# A nanobody against a Dysgonomonas winged helix-turn-helix protein

The nanobody covers a largely nonpolar helical surface and the neighbouring strands of its target, a winged helix-turn-helix domain-containing protein from Dysgonomonas. All structures and effects described here come from computer prediction, not from an assay.

Target sequence: MENFIRSNAENIWELLCERGQMTIRQIGEHTHCRDAIIFMSIGYLVKEDKINIEDKSGTLYFESRNTITEIYY

Starting nanobody: QVQLQESGGGLVQAGGSLRLSCAKSGRGSTTLAMGWFRQAPGKEREFVAAISFIGGSTNYADSVKGRFTILRDKGMNTAYLQMNSLEPEDTAVYYCAAVVYYKGSTRIGLFWGQGTQVTVSS

Backbone model:
């Protein structure tokens, strides 16, 4: 099962939502995960359309892709 | 269009070795990481190993640590999974996965190979 990857992905998602844009190094420092697992977890977030990447002068930044759910009454 | 070409599976006796290959095609993309997942009949797909194409770090599932080694060739956009000391419980379809990004895009892609059968007989 992908439960291990999904669990890490959820943690990274929450981190990005709380702190905004982060580099792979910053994500690693907060999650204590190696970049191999961080990238795979980010790939999982892509499946759910939850993450963006930005290349700022050769440095890759990751950020949450906010999904707005509108509730109509 | 990114495509993953897998090879190297087959039938092997317990204690034997196999090497899987996964080559990524598709120009204009940068590989961030590649890895393998596997799925045995009646079971859900499980993580096996991953390697970063940026920093070169690796991760392994506990069930394969010390027996499997993941390697990369950045120039060929190819990952390899060396599987040693194979056990019948390693029998599964092995799927290569690649996480990529396209220069100039904010989007990340996840792509899967079609799978390679590995069968370990007692």
């Amino acid at each position: 099962m992908e439960n291990f990857i999904r669990s890490n992905a959820e943690n990274i998602w929450e981190l990005l939502c709380e702190r905004g844009q982060m580099t792979i190094r910053q994500i690693g420092e907060h999650t204590h995960c190696r970049d191999a697992i961080i990238f795979m977890s980010i790939g999982y977030l892509v499946k759910e359309d939850k993450i963006n990447i930005e290349d700022k002068s050769g440095t890759l930044y990751f950020e949450s892709r906010n999904t707005i759910t509108e509730i109509y009454y | 269009q990114v495509q993953l070409q897998e090879s190297g599976g087959g039938l092997v006796q317990a204690g034997g070795s196999l090497r899987l290959s996964c080559a990524k095609s598709g120009r204009g993309s940068t590989t961030l990481a590649m890895g393998w997942f596997r799925q045995a009949p009646g079971k859900e797909r499980e993580f096996v190993a991953a390697i970063s194409f940026i920093g070169g770090s690796t991760n392994y599932a506990d069930s394969v640590k010390g027996r499997f080694t993941i390697l990369r060739d950045k120039g060929m956009n190819t990952a390899y999974l060396q599987m040693n000391s194979l056990e019948p419980e390693d029998t599964a379809v092995y799927y290569c996965a690649a996480v990529v990004y396209y220069k100039g895009s904010t989007r990340i892609g996840l792509f899967w190979g079609q799978g390679t059968q590995v069968t370990v007989s007692s």

Numbering is sequential along each chain rather than following an antibody scheme. The nanobody's framework meets target F4, I5 and I37, and its CDR1 loop touches target F39. CDR2 gathers around target R34, D35 and A36, while CDR3 runs from the helix at target M40 and G43 to the strands bearing I53, D55, L60 and F62. Every swap is in the binder, and each step is made from, and compared with, the best design so far.

## CDR3 and the end of CDR2

The first step pairs T106L with L110D, both in CDR3, and sharply lowers predicted affinity. Binder T106 originally lies against target N52 and shares a backbone hydrogen bond with target I53, while binder L110 covers target G43. The variant has no reliable pose and is dropped. Pressing a charged aspartate against a nonpolar helix face is plausibly costly, though the leucine may contribute.

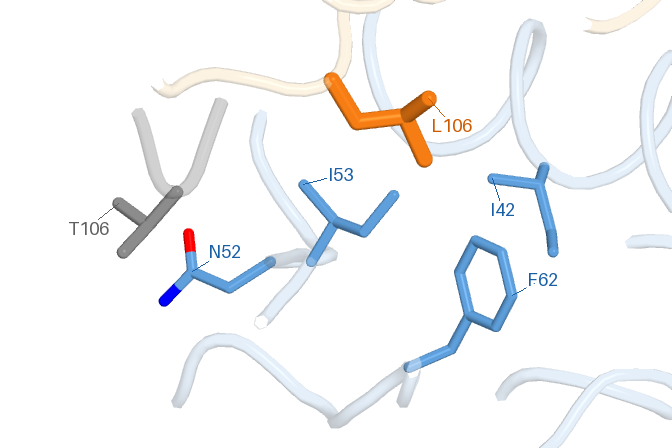
T106L is overlaid on the earlier pose near target I42, N52, I53 and F62, with the old side chain gray, the new one orange and target residues blue. Each close-up shows one of several predicted models, with close polar atoms joined by dashes; the discussion ignores those that don't recur across predictions.

Once N59L in CDR2 and R107Y in CDR3 are introduced, the nanobody becomes a tighter binder in the model. The leucine keeps the asparagine's contact with target I37 and also reaches target F4. The tyrosine makes no lasting contact, giving up the arginine's salt bridge to target D49 but also ending its closeness to the like-charged target R65. Either added nonpolar contact or reduced repulsion could explain the gain, and both swaps are carried forward.

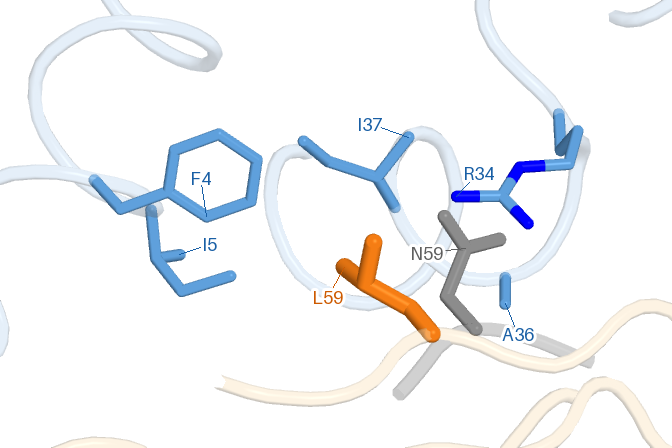
N59L is shown with target F4, I5, R34, A36 and I37.

For A97P and T106K in CDR3, the predicted call is reduced binding. Proline rests on target M40, which the alanine only grazed, but lysine trades the threonine's current contacts with target I53 and E54 for one with target D55. Binder F37 also loses target M40, and binder S52 loses target F39. Proline's rigid backbone or the lost strand contacts may be responsible, and neither swap is kept.

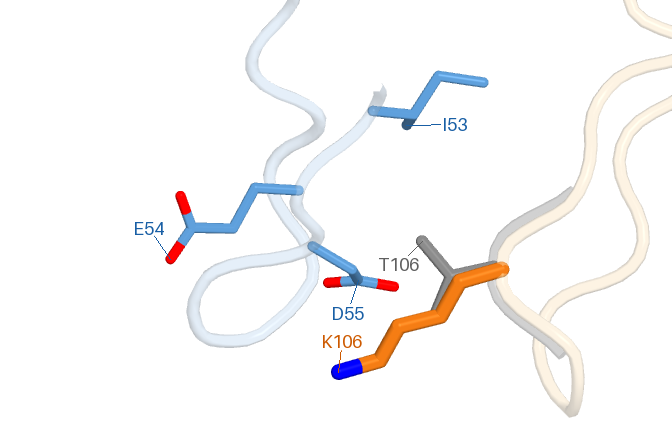
T106K is shown with target I53, E54 and D55.

## CDR2 and the route from F39 to the target strands

With I54L and S57T in CDR2, the modelled hold on the target loosens. Leucine touches target F39 just as isoleucine does. Threonine, like serine, lies against target R34 and hydrogen-bonds to target D35 and the backbone of A36. The contacts do not explain the loss, and the pair is discarded.

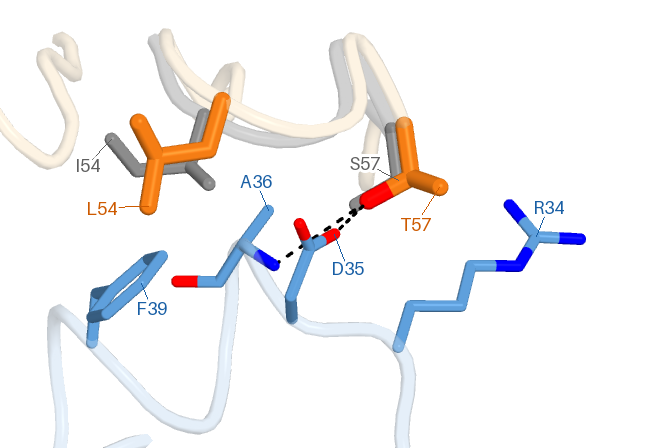
S57T and I54L are shown with target R34, D35, A36 and F39.

Predicted binding, given L32I in CDR1 and I108Y in CDR3, drops steeply. Binder L32 had rested on target F39, and binder I108 had sat among target I42, V46, I53 and F62. No dependable pose emerges, and the pair is set aside. A tyrosine may be too large and polar for that hydrophobic pocket, but its effect is not isolated.

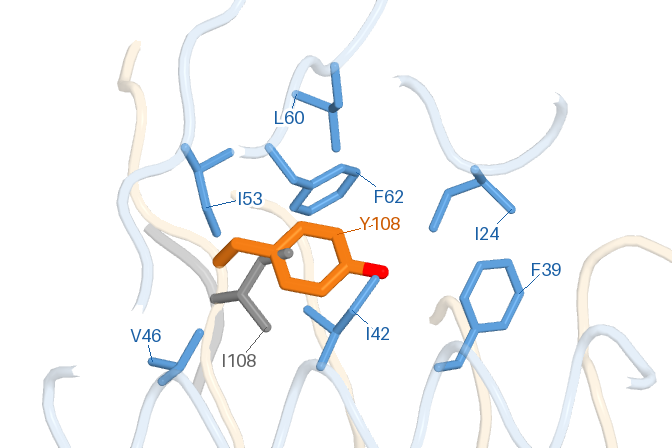
I108Y is shown with target I24, F39, I42, V46, I53, L60 and F62.

Combining S52L in CDR2 with Y101F in CDR3 greatly lowers predicted affinity. Binder S52 fits against target D35, A36 and F39 and hydrogen-bonds to D35, while binder Y101 touches target L60 and hydrogen-bonds to target D55. Each swap removes a hydroxyl that serves an aspartate, and leucine also adds bulk. The model finds no trustworthy pose, and the variant is dropped.

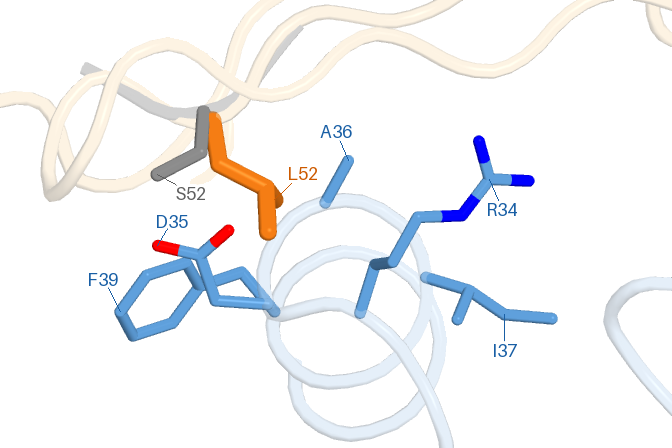
S52L is overlaid on the earlier pose near target R34, D35, A36, I37 and F39.

Once L32F in CDR1 and Y101F in CDR3 are introduced, the nanobody is predicted to bind about as tightly as before. Binder F32 stays on target F39. Binder F101 lacks the hydrogen bond to target D55 but touches target I53 as well as L60. The tyrosine hydroxyl thus looks dispensable, which points to S52L as the main problem in the previous step. Neither swap is adopted.

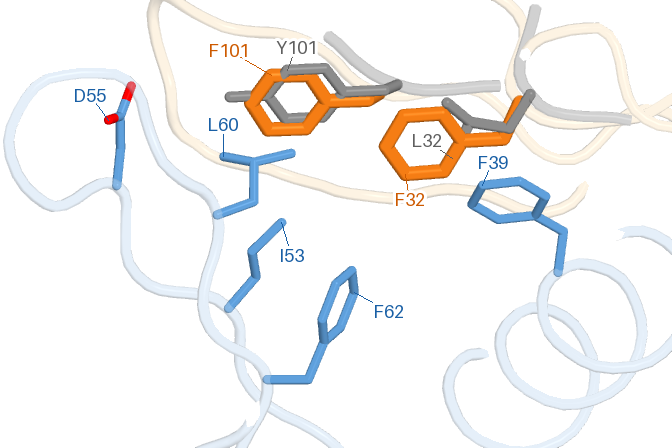
Y101F and L32F are shown with target F39, I53, D55, L60 and F62.

For K103R and T106I in CDR3, the prediction is little change in binding. Arginine does not maintain the lysine's salt bridge to target D55. Isoleucine keeps the threonine's contact with target I53 and exchanges target E54 for D55. The effects may be small or may cancel, and the best design so far stands.

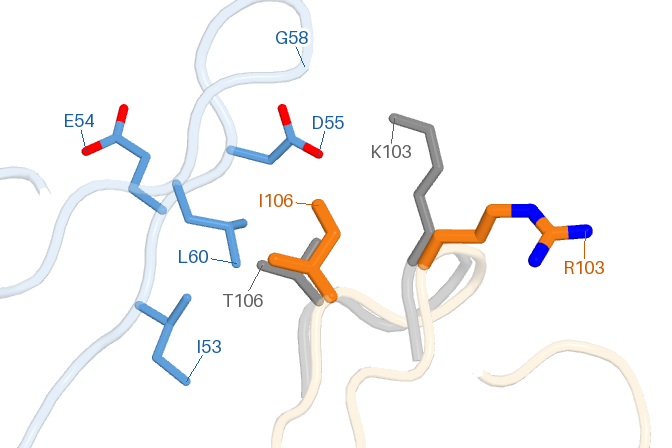
T106I and K103R are shown with target I53, E54, D55, G58 and L60.

With G56H in CDR2 and Y101I in CDR3, the computed hold loosens greatly. Binder G56 only brushes target D35, and histidine finds no steady partner. Isoleucine loses the tyrosine's bond to target D55 and scarcely reaches target L60. Since phenylalanine appears tolerated, the missing ring may matter more than the missing hydroxyl, although replacing a flexible glycine could also strain CDR2. The pair is rejected.

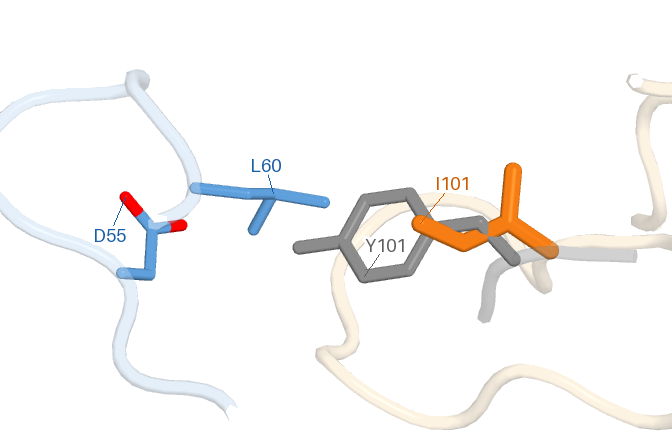
Y101I is shown with target D55 and L60.

## The D35 site and the hydrophobic pocket

Modelled binding, given S57K in CDR2 and I108D in CDR3, falls steeply. No credible pose remains, and neither swap is kept. Lysine removes the serine hydroxyl beside target D35 and A36 and brings a positive charge near target R34. Aspartate would put a charge among target I42, V46, I53 and F62, where the isoleucine suits its oily surroundings. Either could account for the loss.

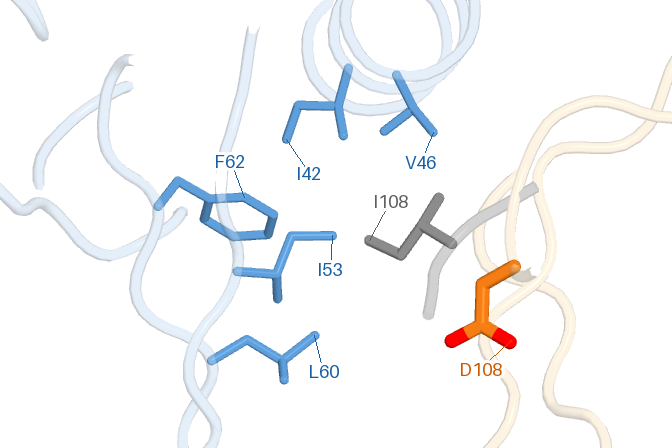
I108D is overlaid on the earlier pose near target I42, V46, I53, L60 and F62.

Pairing S52I in CDR2 with Y107F in CDR3 cuts predicted affinity sharply. The variant has no reliable pose and is discarded. Binder Y107 has no lasting target contact to lose, so the likelier cause is the branched isoleucine, which cannot reproduce the serine's hydrogen bond to target D35.

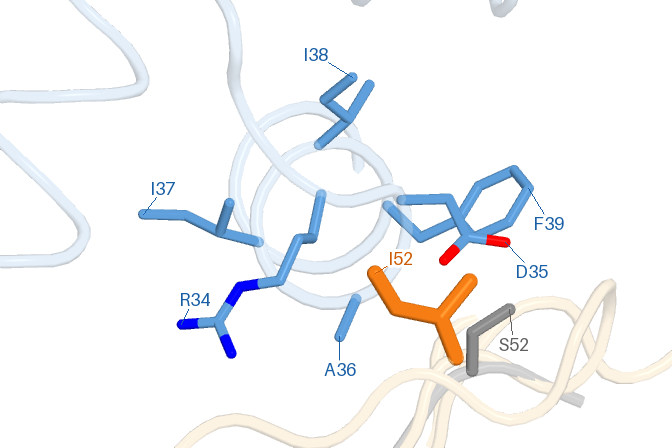
S52I is overlaid on the earlier pose near target R34, D35, A36, I37, I38 and F39.

Once S52N and F53L are introduced in CDR2, the nanobody becomes a much weaker binder in the model. The pose is again uncertain, and the pair is dropped. Binder F53 makes no steady target contact, though it may help shape the loop. Asparagine can donate hydrogen bonds yet fares as poorly as leucine and isoleucine, suggesting that the space beside target D35 and A36 calls for serine's small size.

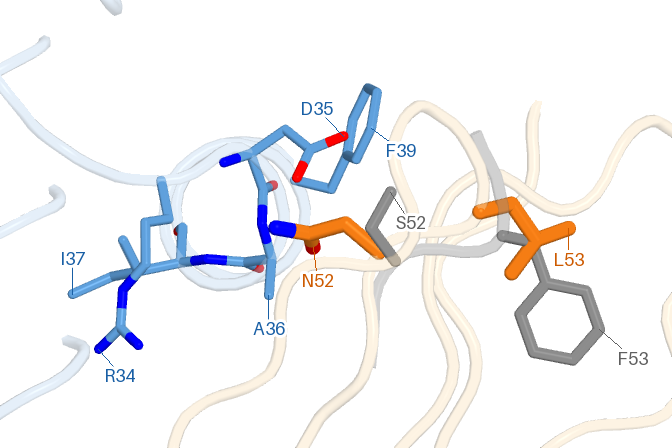
S52N and F53L are overlaid on the earlier pose near target R34, D35, A36, I37 and F39.

## The helix face and the strand edge

For L59N in CDR2 and L110F in CDR3, the predicted call is enhanced binding. Restoring asparagine gives up target F4 but retains target I37. Phenylalanine covers target G43, as leucine did, and extends to target K47. Glycine leaves room on a helix for a flat ring, so this is a plausible source of the gain, though it is not tested alone. Both swaps are carried forward.

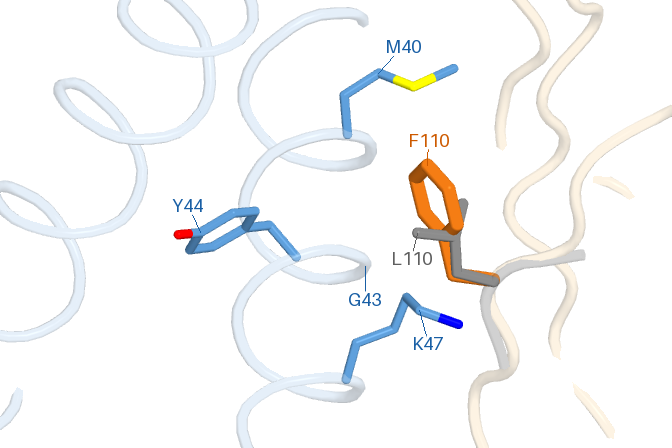
L110F is shown with target M40, G43, Y44 and K47.

With T31I in CDR1 and T106V in CDR3, the predicted hold is essentially unchanged. Neither residue at binder position 31 engages the target steadily. Valine, similar in shape to threonine but nonpolar, keeps target I53 and E54 and adds target D55. The extra contact brings no evident benefit, and this variant is not adopted.

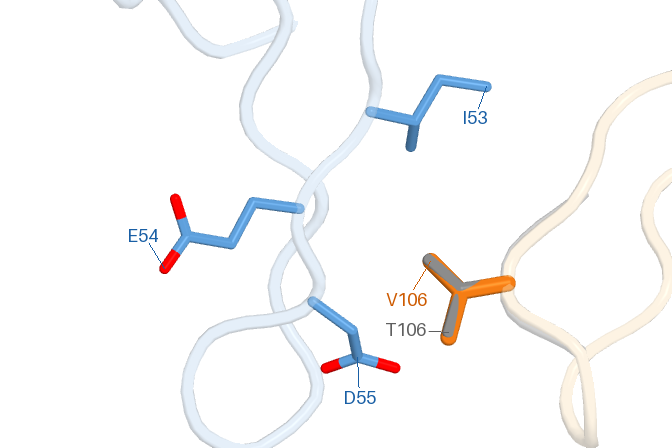
T106V is shown with target I53, E54 and D55.

Computed binding, given G104A and T106V in CDR3, rises. Valine makes the same contacts as in the previous step, and neither glycine nor alanine at binder position 104 holds a target contact. The comparison points to G104A, perhaps through stiffening of the loop, unless T31I was masking a benefit of valine. Both swaps join the best design so far.

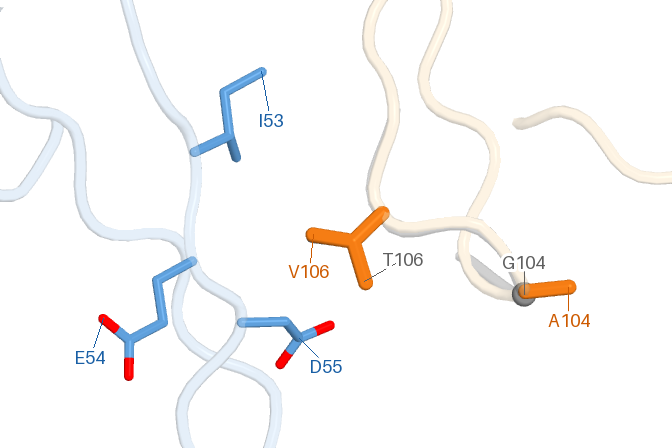
T106V and G104A are shown with target I53, E54 and D55.

## Around target D35, M40 and L60

Together, G56Y and S57E in CDR2 lower predicted affinity. Tyrosine, like the glycine it replaces, has no steady partner. Glutamate stays against target R34 and bonds to the backbone of target D35, but loses the serine's hydrogen bonds and places a negative charge near that aspartate. Binder S52 and G55 also lose their bonds to target D35. Repulsion may be disrupting the network, and the pair is rejected.

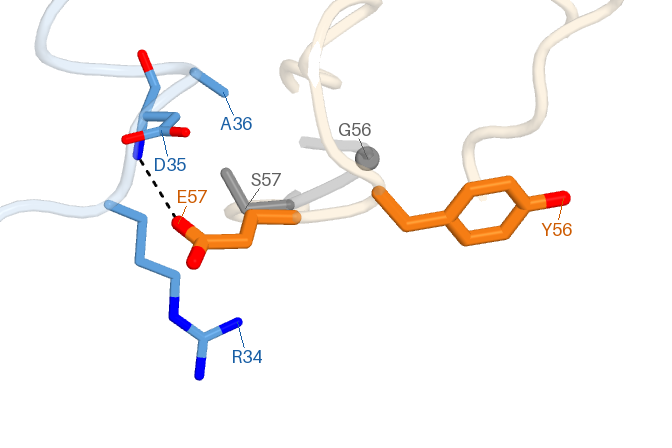
S57E and G56Y are shown with target R34, D35 and A36.

Once G35L in CDR1 and Y101V in CDR3 are introduced, the nanobody is predicted to be a far weaker binder. Leucine presses on target M40, which the glycine only skimmed. Valine touches target I53 and L60 but lacks the tyrosine's ring and its bond to target D55. Binder F37 and F47 both lose target I5, and F47 loses target F4, suggesting that the added bulk displaces the framework. Neither swap is kept.

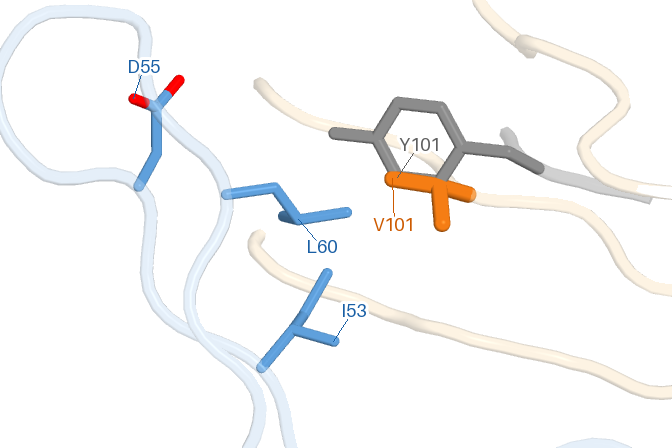
Y101V is shown with target I53, D55 and L60.

## What the target favors

The overall best design carries G104A, T106V, R107Y and L110F. Its interface is modelled with confidence, and its predicted binding is far better than that of the starting nanobody.

Final nanobody: QVQLQESGGGLVQAGGSLRLSCAKSGRGSTTLAMGWFRQAPGKEREFVAAISFIGGSTNYADSVKGRFTILRDKGMNTAYLQMNSLEPEDTAVYYCAAVVYYKASVYIGFFWGQGTQVTVSS

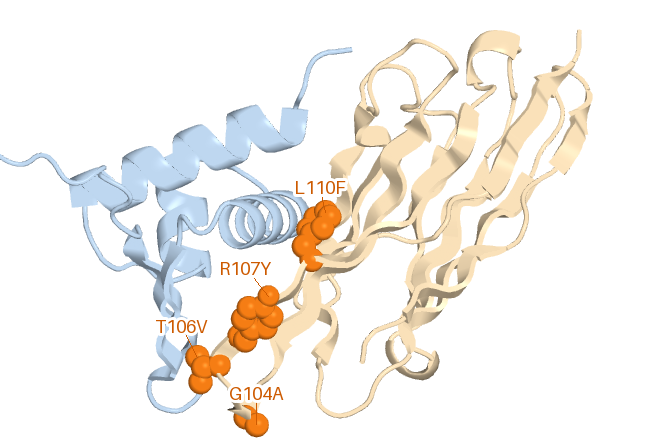
The final complex shows the target in pale blue and the binder in pale orange, with side chains that differ from the start as orange spheres.

The predictions favor small hydroxyl side chains at binder positions 52 and 57, hydrogen-bonded around target D35. Along the helices, they favor nonpolar cover: binder F37 and F47 over target F4, I5 and I37, leucine or phenylalanine at binder 32 against target F39, and phenylalanine at binder 110 over target G43 and K47.

Toward the strands, the preferred arrangement has binder I108 in the hydrophobic pocket, an aromatic ring at binder 101 against target L60, and a compact residue such as valine at binder 106. Binder A104 may help without contacting the target.

Because the swaps come in pairs, the cautions are inferences. The predictions disfavor larger residues at binder 52, charge at 57, 108 or 110, tyrosine at 108, branched aliphatic residues at 101, and bulk in place of the glycines at 35 and 56.